Nanobody variants against the heme utilization protein HuvX

The target is the heme utilization protein HuvX: MVEKQSHLANLAAYMQTNPEELLEKIAQDHHVTLTQVIQALPGAKIVDGSHFDAIWDEVTTWGEVLFLIHTGDVIAEISGELPSGSHSQKYFNLRHQKGLSGHIKAEHCQHIAFIERNFMKMSTASMIFLNHMGQAMFKIFVGRDEKHQLKADQLEKFRALAKKIN

The starting nanobody, numbered sequentially along its chain as the target is: QVQLQESGGGLVQAGGSLRLSCAASGFTISDYAMGWYRQAPGKEREFVAAILTGDIILYADSVKGRFTISRDNAKNTVYLQMNSLKPEDTAVYYCAAASMRSQYGLLYWGQGTQVTVSS

Predicted starting complex, target first:
Amino acid sequence: MVEKQSHLANLAAYMQTNPEELLEKIAQDHHVTLTQVIQALPGAKIVDGSHFDAIWDEVTTWGEVLFLIHTGDVIAEISGELPSGSHSQKYFNLRHQKGLSGHIKAEHCQHIAFIERNFMKMSTASMIFLNHMGQAMFKIFVGRDEKHQLKADQLEKFRALAKKIN
Amino acid sequence: QVQLQESGGGLVQAGGSLRLSCAASGFTISDYAMGWYRQAPGKEREFVAAILTGDIILYADSVKGRFTISRDNAKNTVYLQMNSLKPEDTAVYYCAAASMRSQYGLLYWGQGTQVTVSS
Repeated sequence: MVEKQSHLANLAAYMQTNPEELLEKIAQDHHVTLTQVIQALPGAKIVDGSHFDAIWDEVTTWGEVLFLIHTGDVIAEISGELPSGSHSQKYFNLRHQKGLSGHIKAEHCQHIAFIERNFMKMSTASMIFLNHMGQAMFKIFVGRDEKHQLKADQLEKFRALAKKIN
Repeated sequence: QVQLQESGGGLVQAGGSLRLSCAASGFTISDYAMGWYRQAPGKEREFVAAILTGDIILYADSVKGRFTISRDNAKNTVYLQMNSLKPEDTAVYYCAAASMRSQYGLLYWGQGTQVTVSS
């Protein structure tokens, strides 16, 4: 109990500095979950996982985005349009297309977080889908143009979506 | 084993110069965005400079015109030439690396090297 309270107090102070490490590394270093790191991140907006379909369906209209999976052993990045999906047999099943395909246990999604962070003066904007154990299931990042800047139309849509969803 | 090891810090008079080095092992720096950050006592760590693939170089406004970042891919080393140093530049300087494909965050940090600028 005392050790957990010390970790959370240290986390809150640290996140106020807008650190640029991977959020998963911050979680590991502070012995907390990724959800707890995000809850302490200034400016993050967190919504209930019941918004999964609405958010997913909206993002399918944005064009090319970056889909990311981060496990303990792998960081996989897939650039492309987000495929549509439909629910069947306890999965959200992605329509077959080039690039990303597969099956997602959408009912495991407890929270969806909208996050804007900077690294080396490069802007990022992402949606992180979090399970009941406070881990990322996957992430979707606003895409970059040929000059490595966030696509302005996607960033506008990202921010509008974050404001619209409650 | 990935390591970033900074060197070249020290004590210098205001107006002086120092050259910091960051030797990387366990990965090839030409595939990464490489940068420098600094942290003064009681302050937040702040961005100083970065060199990305394709020769894109970025500086914090506070150091533009005084600091120059460069790299030597053959030596797998990144440099920070610091000229016209001010007492406000006193800090621990850290080397950092991020993947060019990742919009995700800094992957590696060094242990830091102290720079102290006396008035």

Every structure and every effect on binding described here comes from computation, not experiment.

Consider G35E with Y104Q, a pair of changes predicted to bind far worse than the starting design. The binder's Gly35, in CDR1, only grazes target Met120. Its Tyr104, in CDR3, lies against target Leu22, Leu68, His70, Ile75, Lys139 and Phe141, and hydrogen-bonds to Glu24, His70 and Lys139. The mutant cannot be placed reliably on the target, so the lost aromatic ring and the added charge are both only possible causes. The starting design remains the current lead.

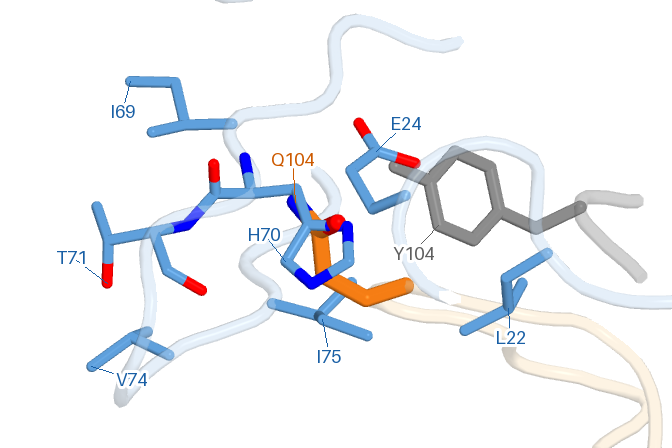
Y104Q laid onto the earlier pose, with the old side chain gray, the new one orange, and target residues including Leu22, Glu24, His70 and Ile75 blue. Here and below, any dashes link polar atoms that lie close in one sampled model; some don't hold up in repeat predictions, and the text doesn't count them.

For the M100R mutant, predicted binding is better. Neither side chain at this CDR3 position keeps a steady hold on the target, so direct contacts do not explain the gain. Elsewhere, binder Asp61 gains a salt bridge to target Lys121, and binder Ile56 and Leu58 reach target His148 and Met122, respectively, while binder Tyr104 loses its hydrogen bond to target Glu24. M100R is carried forward.

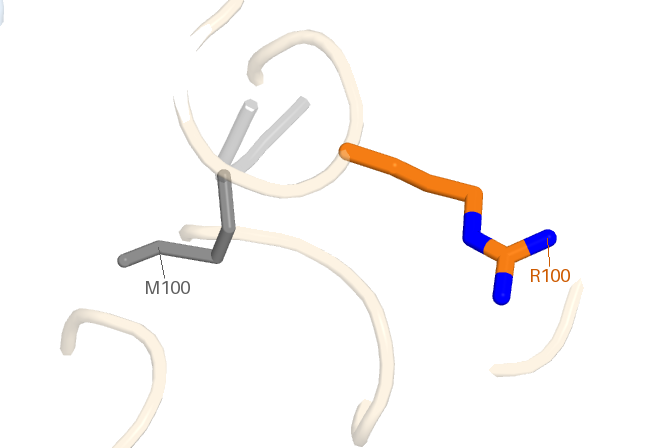
M100R, with the old binder laid onto the new pose and no target residue near enough to draw.

Introduced into the current lead, G105A produces a loss in predicted binding. Gly105 of CDR3 brushes target Glu20, Glu21, Leu22 and Phe119, whereas the alanine sits loosely by Ile75 and Glu77. The neighboring binder Leu106 loses its backbone hydrogen bonds to target Glu20 and Leu22. In this setting the methyl group seems to displace the loop without finding a snug fit, and the change is dropped.

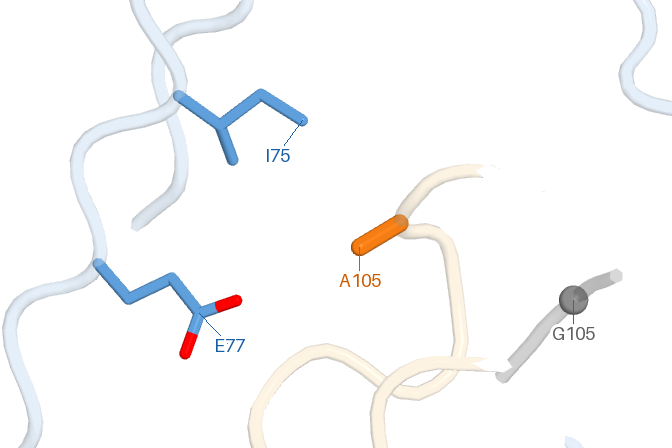
G105A near target Ile75 and Glu77, with the old binder laid onto the new pose.

Consider G105A together with L107I, which worsens modelled binding. The alanine makes only glancing contact with target Leu22 and Leu68, and binder residue 107, also in CDR3, trades target Leu22 for Phe119. Binder Leu106 again loses its backbone bond to target Glu20, and the salt bridge to target Lys121 disappears. Isoleucine does not rescue the alanine here, and the current lead stands.

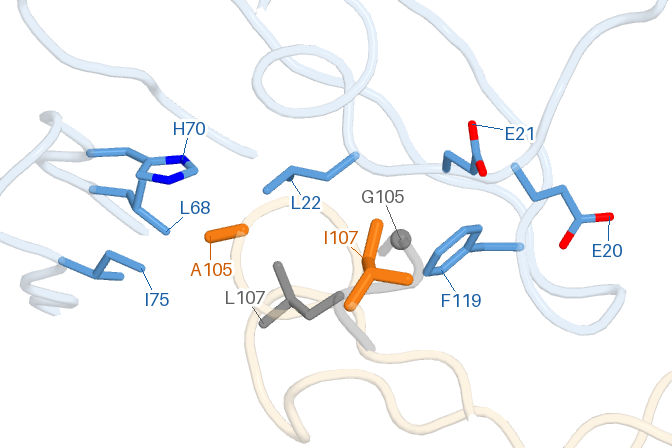
L107I and G105A near target Leu22, Leu68 and Phe119, with the old binder laid onto the new pose.

For the mutant carrying L58N and L107I, the interface is predicted to bind better. In CDR2, Leu58 rests on target Met122, while Asn58 hydrogen-bonds to the backbone of target Met120 and lies against Lys121. A small amide plausibly suits this loop because it can pair with exposed backbone. Binder Ile107 keeps the leucine's contact with target Leu22. Neither change is tested alone, and both join the current lead.

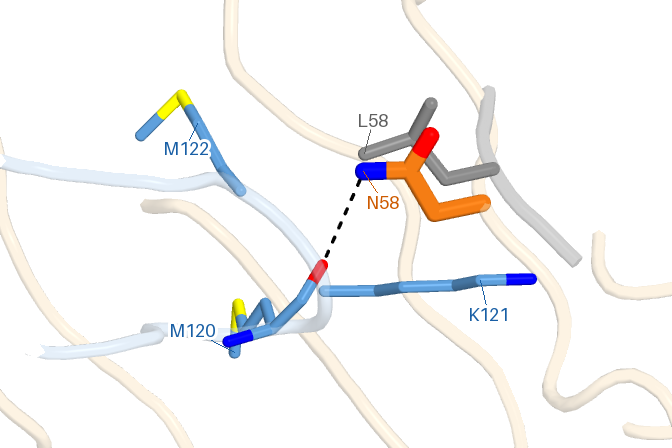
L58N beside target Met120, Lys121 and Met122.

Introduced into the current lead, A33T and Y104F reduce computed binding. Binder residue 33, in CDR1, touches target Met120 as either alanine or threonine. Binder Tyr104 now rests on target Phe141, and phenylalanine keeps that contact while adding Thr124 and a backbone hydrogen bond to Arg117. These contacts do not account for the loss, and neither change is kept.

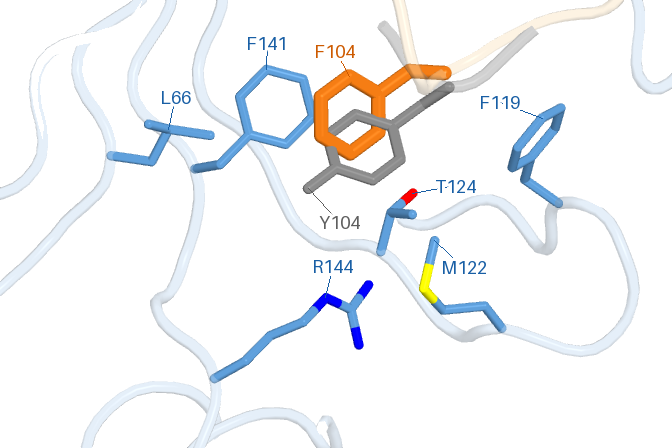
Y104F among target residues including Phe119, Thr124 and Phe141.

Consider L52I with G105A, which greatly improves predicted binding. Residue 52 of CDR2 stays against target Met120 and Met122, but the pose shifts, and binder Ala105 settles onto target His70 and Ile75, where the glycine made only light contacts elsewhere. In the binder's framework, Arg45 gains a salt bridge to target Glu21 and a hydrogen bond to the backbone of Glu20, and binder Glu44 moves from target Thr17 to Tyr14. Since G105A fared badly before, its value probably depends on its company, perhaps Ile52 or Asn58. Both changes are carried forward.

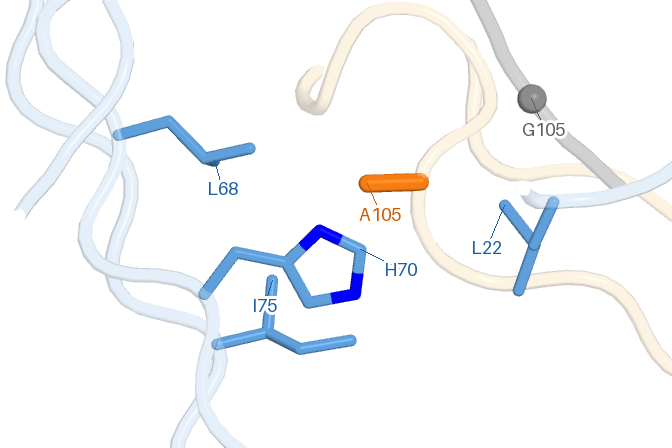
G105A near target Leu22, Leu68, His70 and Ile75, with the old binder laid onto the new pose.

For the mutant with A105G and I107A, modelled binding is far worse. Glycine gives up target His70 and scarcely reaches Ile75, while binder Ala107 loses the isoleucine's hold on target Leu22 and Phe119. Binder Arg45 also lets go of target Glu20 and Glu21. Trimming both side chains probably leaves this largely hydrophobic surface poorly filled. The current lead is unchanged.

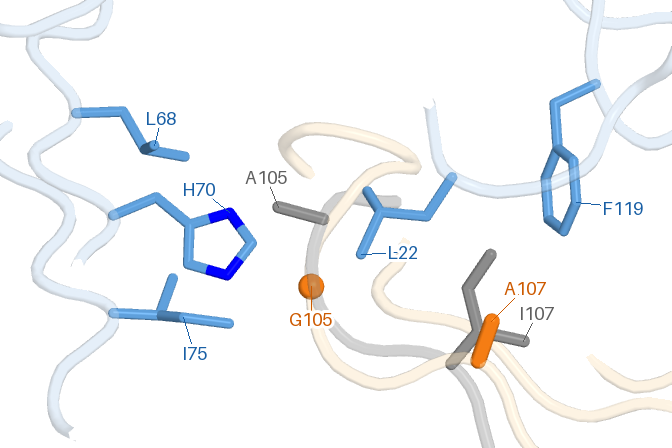
A105G and I107A with target Leu22, Leu68, His70, Ile75 and Phe119.

Introduced into the current lead, R100L and I107A weaken predicted binding. Binder Leu100 keeps the arginine's contact with target His148 and adds Arg144, but Ala107 again finds no steady partner. Hydrogen bonds to target Glu20, Val142 and His148 are lost too. The shortened side chain at 107 is the likelier cause, though the pair does not isolate it. Both changes are set aside.

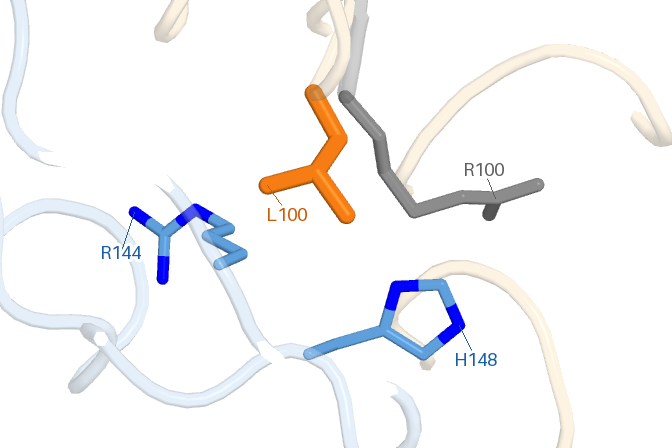
R100L beside target Arg144 and His148.

Consider S102V with I107F, which sharply worsens computed binding. Ser102 of CDR3 lies against target Glu77, whereas valine turns up at Met122. The phenylalanine, despite its size, makes no lasting contact in place of those with target Leu22 and Phe119. The loop may be rearranging because it has lost a polar group beside an acid, gained a bulky ring, or both. Neither change is retained.

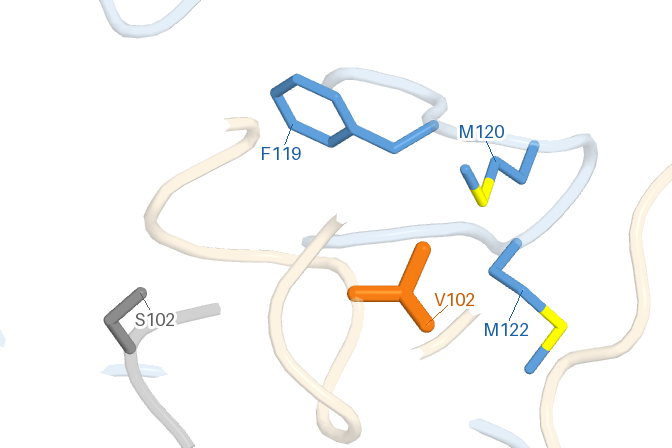
S102V near target Phe119, Met120 and Met122, with the old binder laid onto the new pose.

For the T53L and A98M mutant, the interface is expected to bind far worse. Residue 53 of CDR2 touches target His148 either way, and Met98 of CDR3 adds target Met120 to the alanine's contact with Phe119. Binder Ser102 gains hydrogen bonds to target Glu77, but binder Arg45 and Gln103 lose theirs to the target backbone. The larger side chains may wedge the surfaces out of register. The current lead stays.

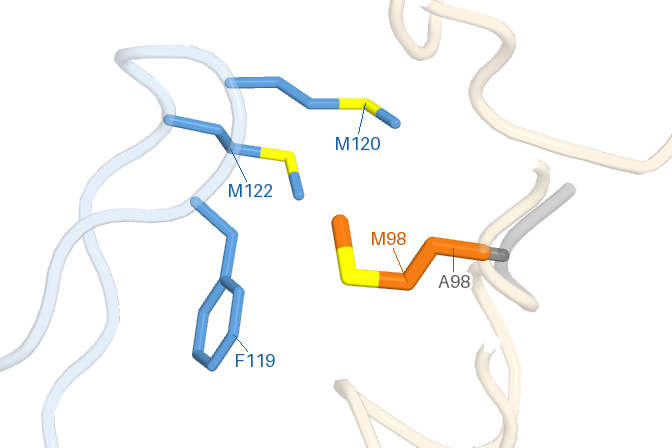
A98M with target Phe119, Met120 and Met122.

Introduced alone into the current lead, I107F produces a large loss in predicted binding. The ring meets target Phe119 and Met120 but abandons Leu22. Binder Ala98 slides from target Phe119 to Met120, and binder Arg45 loses its hydrogen bond to target Glu20. This single change suggests that hydrophobicity is not enough at 107, where a branched aliphatic chain fits better than a broad ring. Isoleucine is kept.

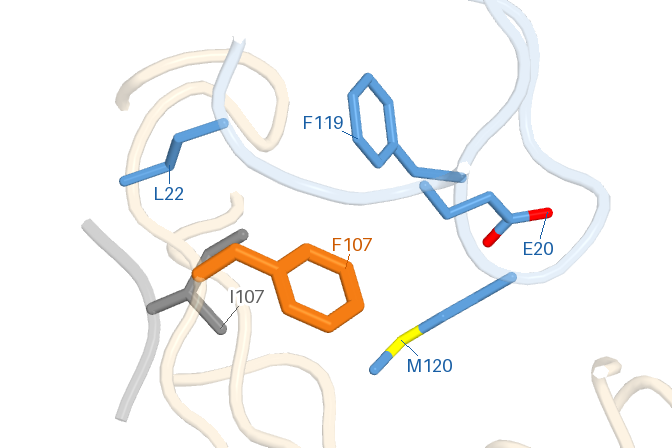
I107F with target Glu20, Leu22, Phe119 and Met120.

Consider S99Y with I107F, which makes modelled binding far worse. Ser99 of CDR3 has no steady target contact, and tyrosine only skims target Ile75. Binder Phe107 holds target Phe119 without Leu22, the pose shifts, and binder Arg45 loses its links to target Glu20 and Glu21. I107F alone is enough for a loss of this size, so little can be said of the tyrosine except that it brings no rescue. Neither is adopted.

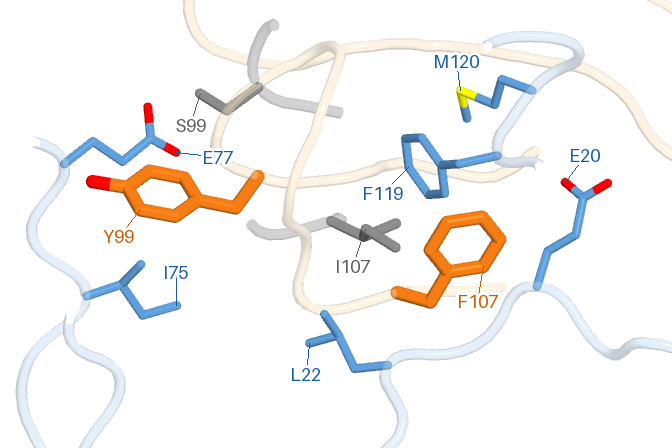
I107F and S99Y among target residues including Leu22, Ile75, Glu77 and Phe119.

For the Q103L mutant, predicted binding is about the same. Gln103 of CDR3 lies against target Leu66, Phe141 and Arg144, hydrogen-bonding to Arg144 and the backbone of Val142. Leucine instead nestles against target Phe119, Met122 and Thr124, and binder Arg100 gains a backbone hydrogen bond to target His148. The new contacts appear to offset the lost ones. The current lead keeps glutamine.

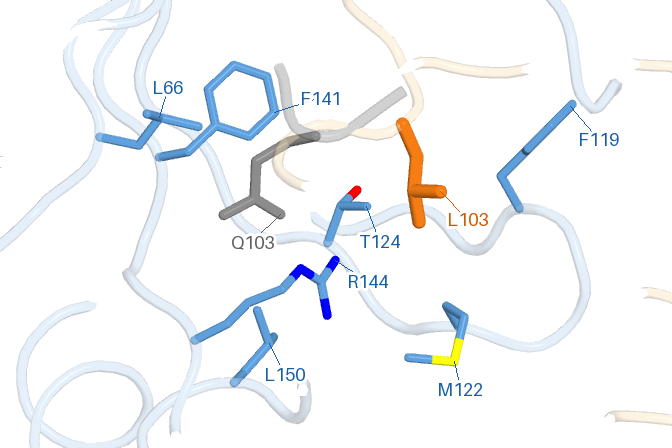
Q103L among target residues including Leu66, Phe119, Met122, Phe141 and Arg144.

Introduced into the current lead, A33M and Y59W make essentially no difference to computed binding. Binder Met33 presses on target Met120 and Met122, where alanine hardly reaches Met120, but binder Ile52 loses its own contact with Met120, so one contact may simply replace another. Residue 59 of CDR2 bonds to target Lys121 through its backbone, which either aromatic residue can do. Neither change is carried forward.

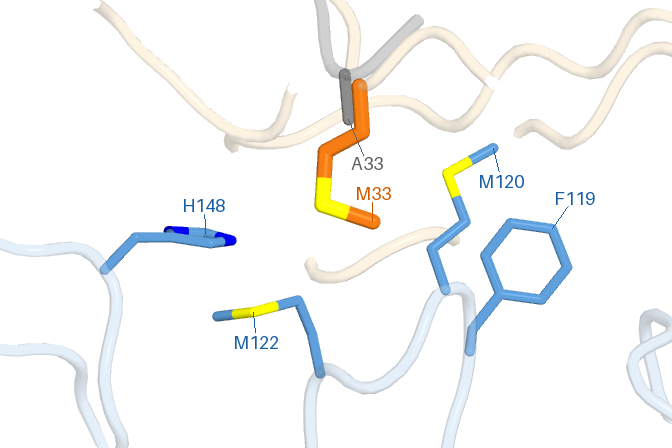
A33M with target Phe119, Met120, Met122 and His148.

Consider Y104L, which worsens predicted binding. In the current lead, Tyr104 spreads over target Phe119, Met122 and Thr124 and hydrogen-bonds to His148. Leucine reaches only target Arg117 and Phe119, and the adjacent binder Gln103 loses its hold on target Leu66 and Val142. The site seems to prefer a broad ring with a polar tip to a smaller aliphatic group, and tyrosine stays.

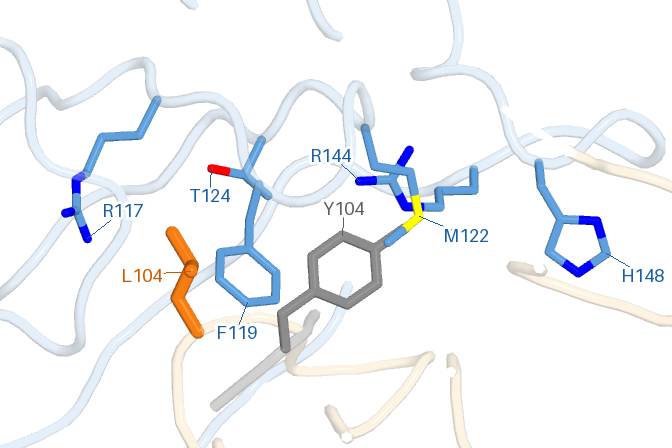
Y104L among target residues including Arg117, Phe119, Met122, Thr124 and His148.

For the I56T mutant, the modelled interface binds much as before. Ile56 of CDR2 leans on target Met122, while threonine only lightly touches Met122, Lys147 and Gln149. No other contacts change, which suggests that this packing contributes little. The current lead retains isoleucine.

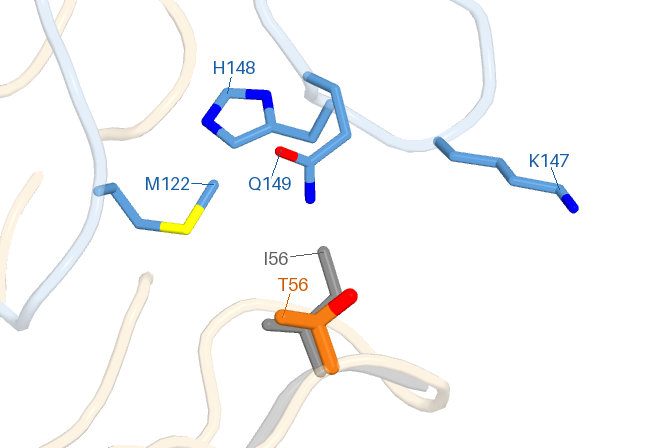
I56T with target Met122, Lys147, His148 and Gln149.

Introduced into the current lead, G54E and R100A leave predicted binding roughly unchanged. Residue 54 of CDR2 has no steady target partner in either form. Binder Ala100 keeps just a trace of the arginine's contact with target His148, while binder Ile56 moves onto that histidine. In this setting the long side chain at 100 appears dispensable. Neither change is taken up.

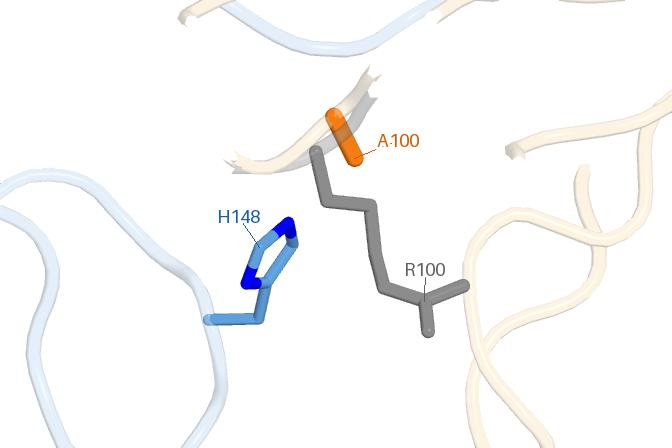
R100A beside target His148.

The best design overall carries L52I, L58N, M100R, G105A and L107I, and is predicted to bind far better than the start, with a confidently modelled interface: QVQLQESGGGLVQAGGSLRLSCAASGFTISDYAMGWYRQAPGKEREFVAAIITGDIINYADSVKGRFTISRDNAKNTVYLQMNSLKPEDTAVYYCAAASRRSQYALIYWGQGTQVTVSS

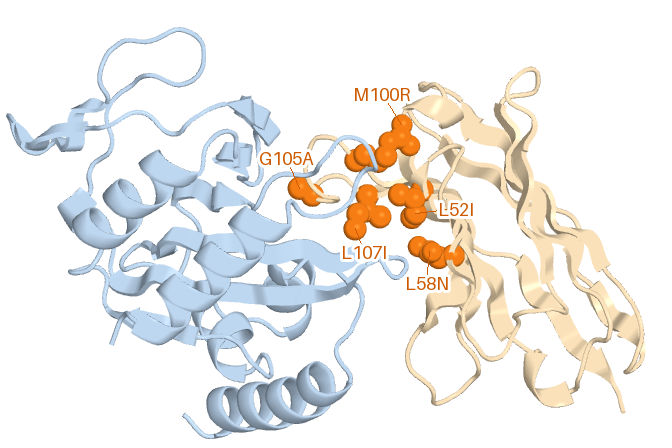
The whole final complex, with the target pale blue, the binder pale orange and the side chains that differ from the start as orange spheres.

Against HuvX, the predictions favor a CDR3 that fits closely over the target's largely hydrophobic strand surface. They favor isoleucine at binder position 107, spanning target Leu22 and Phe119, and tyrosine at 104, covering target Phe119, Met122 and Thr124 while bonding to His148. Alanine at binder 105 fits against target His70 and Ile75, but is favored only in the design that also has Ile52, Asn58 and Ile107. The binder's small Ala98 sits on target Phe119, and its polar Arg101 and Ser102 face target Glu77.

The favored pose also grips the target loop from Met120 to Met122. Binder Tyr37, Phe47, Ala50 and Ile52 supply hydrophobic surface, Asn58 bonds to the loop's backbone, and Asp61 pairs with target Lys121. Binder Arg45 adds polar links to target Glu20 and Glu21.

Predicted binding tolerates the leucine tried at binder 103, threonine at 56, and the pairs A33M with Y59W and G54E with R100A, though none improves it. The predictions argue against phenylalanine at 107 and leucine at 104. On the weaker evidence of paired changes, they also disfavor alanine at 107, glutamine or phenylalanine at 104, and added bulk at 53 and 98 together.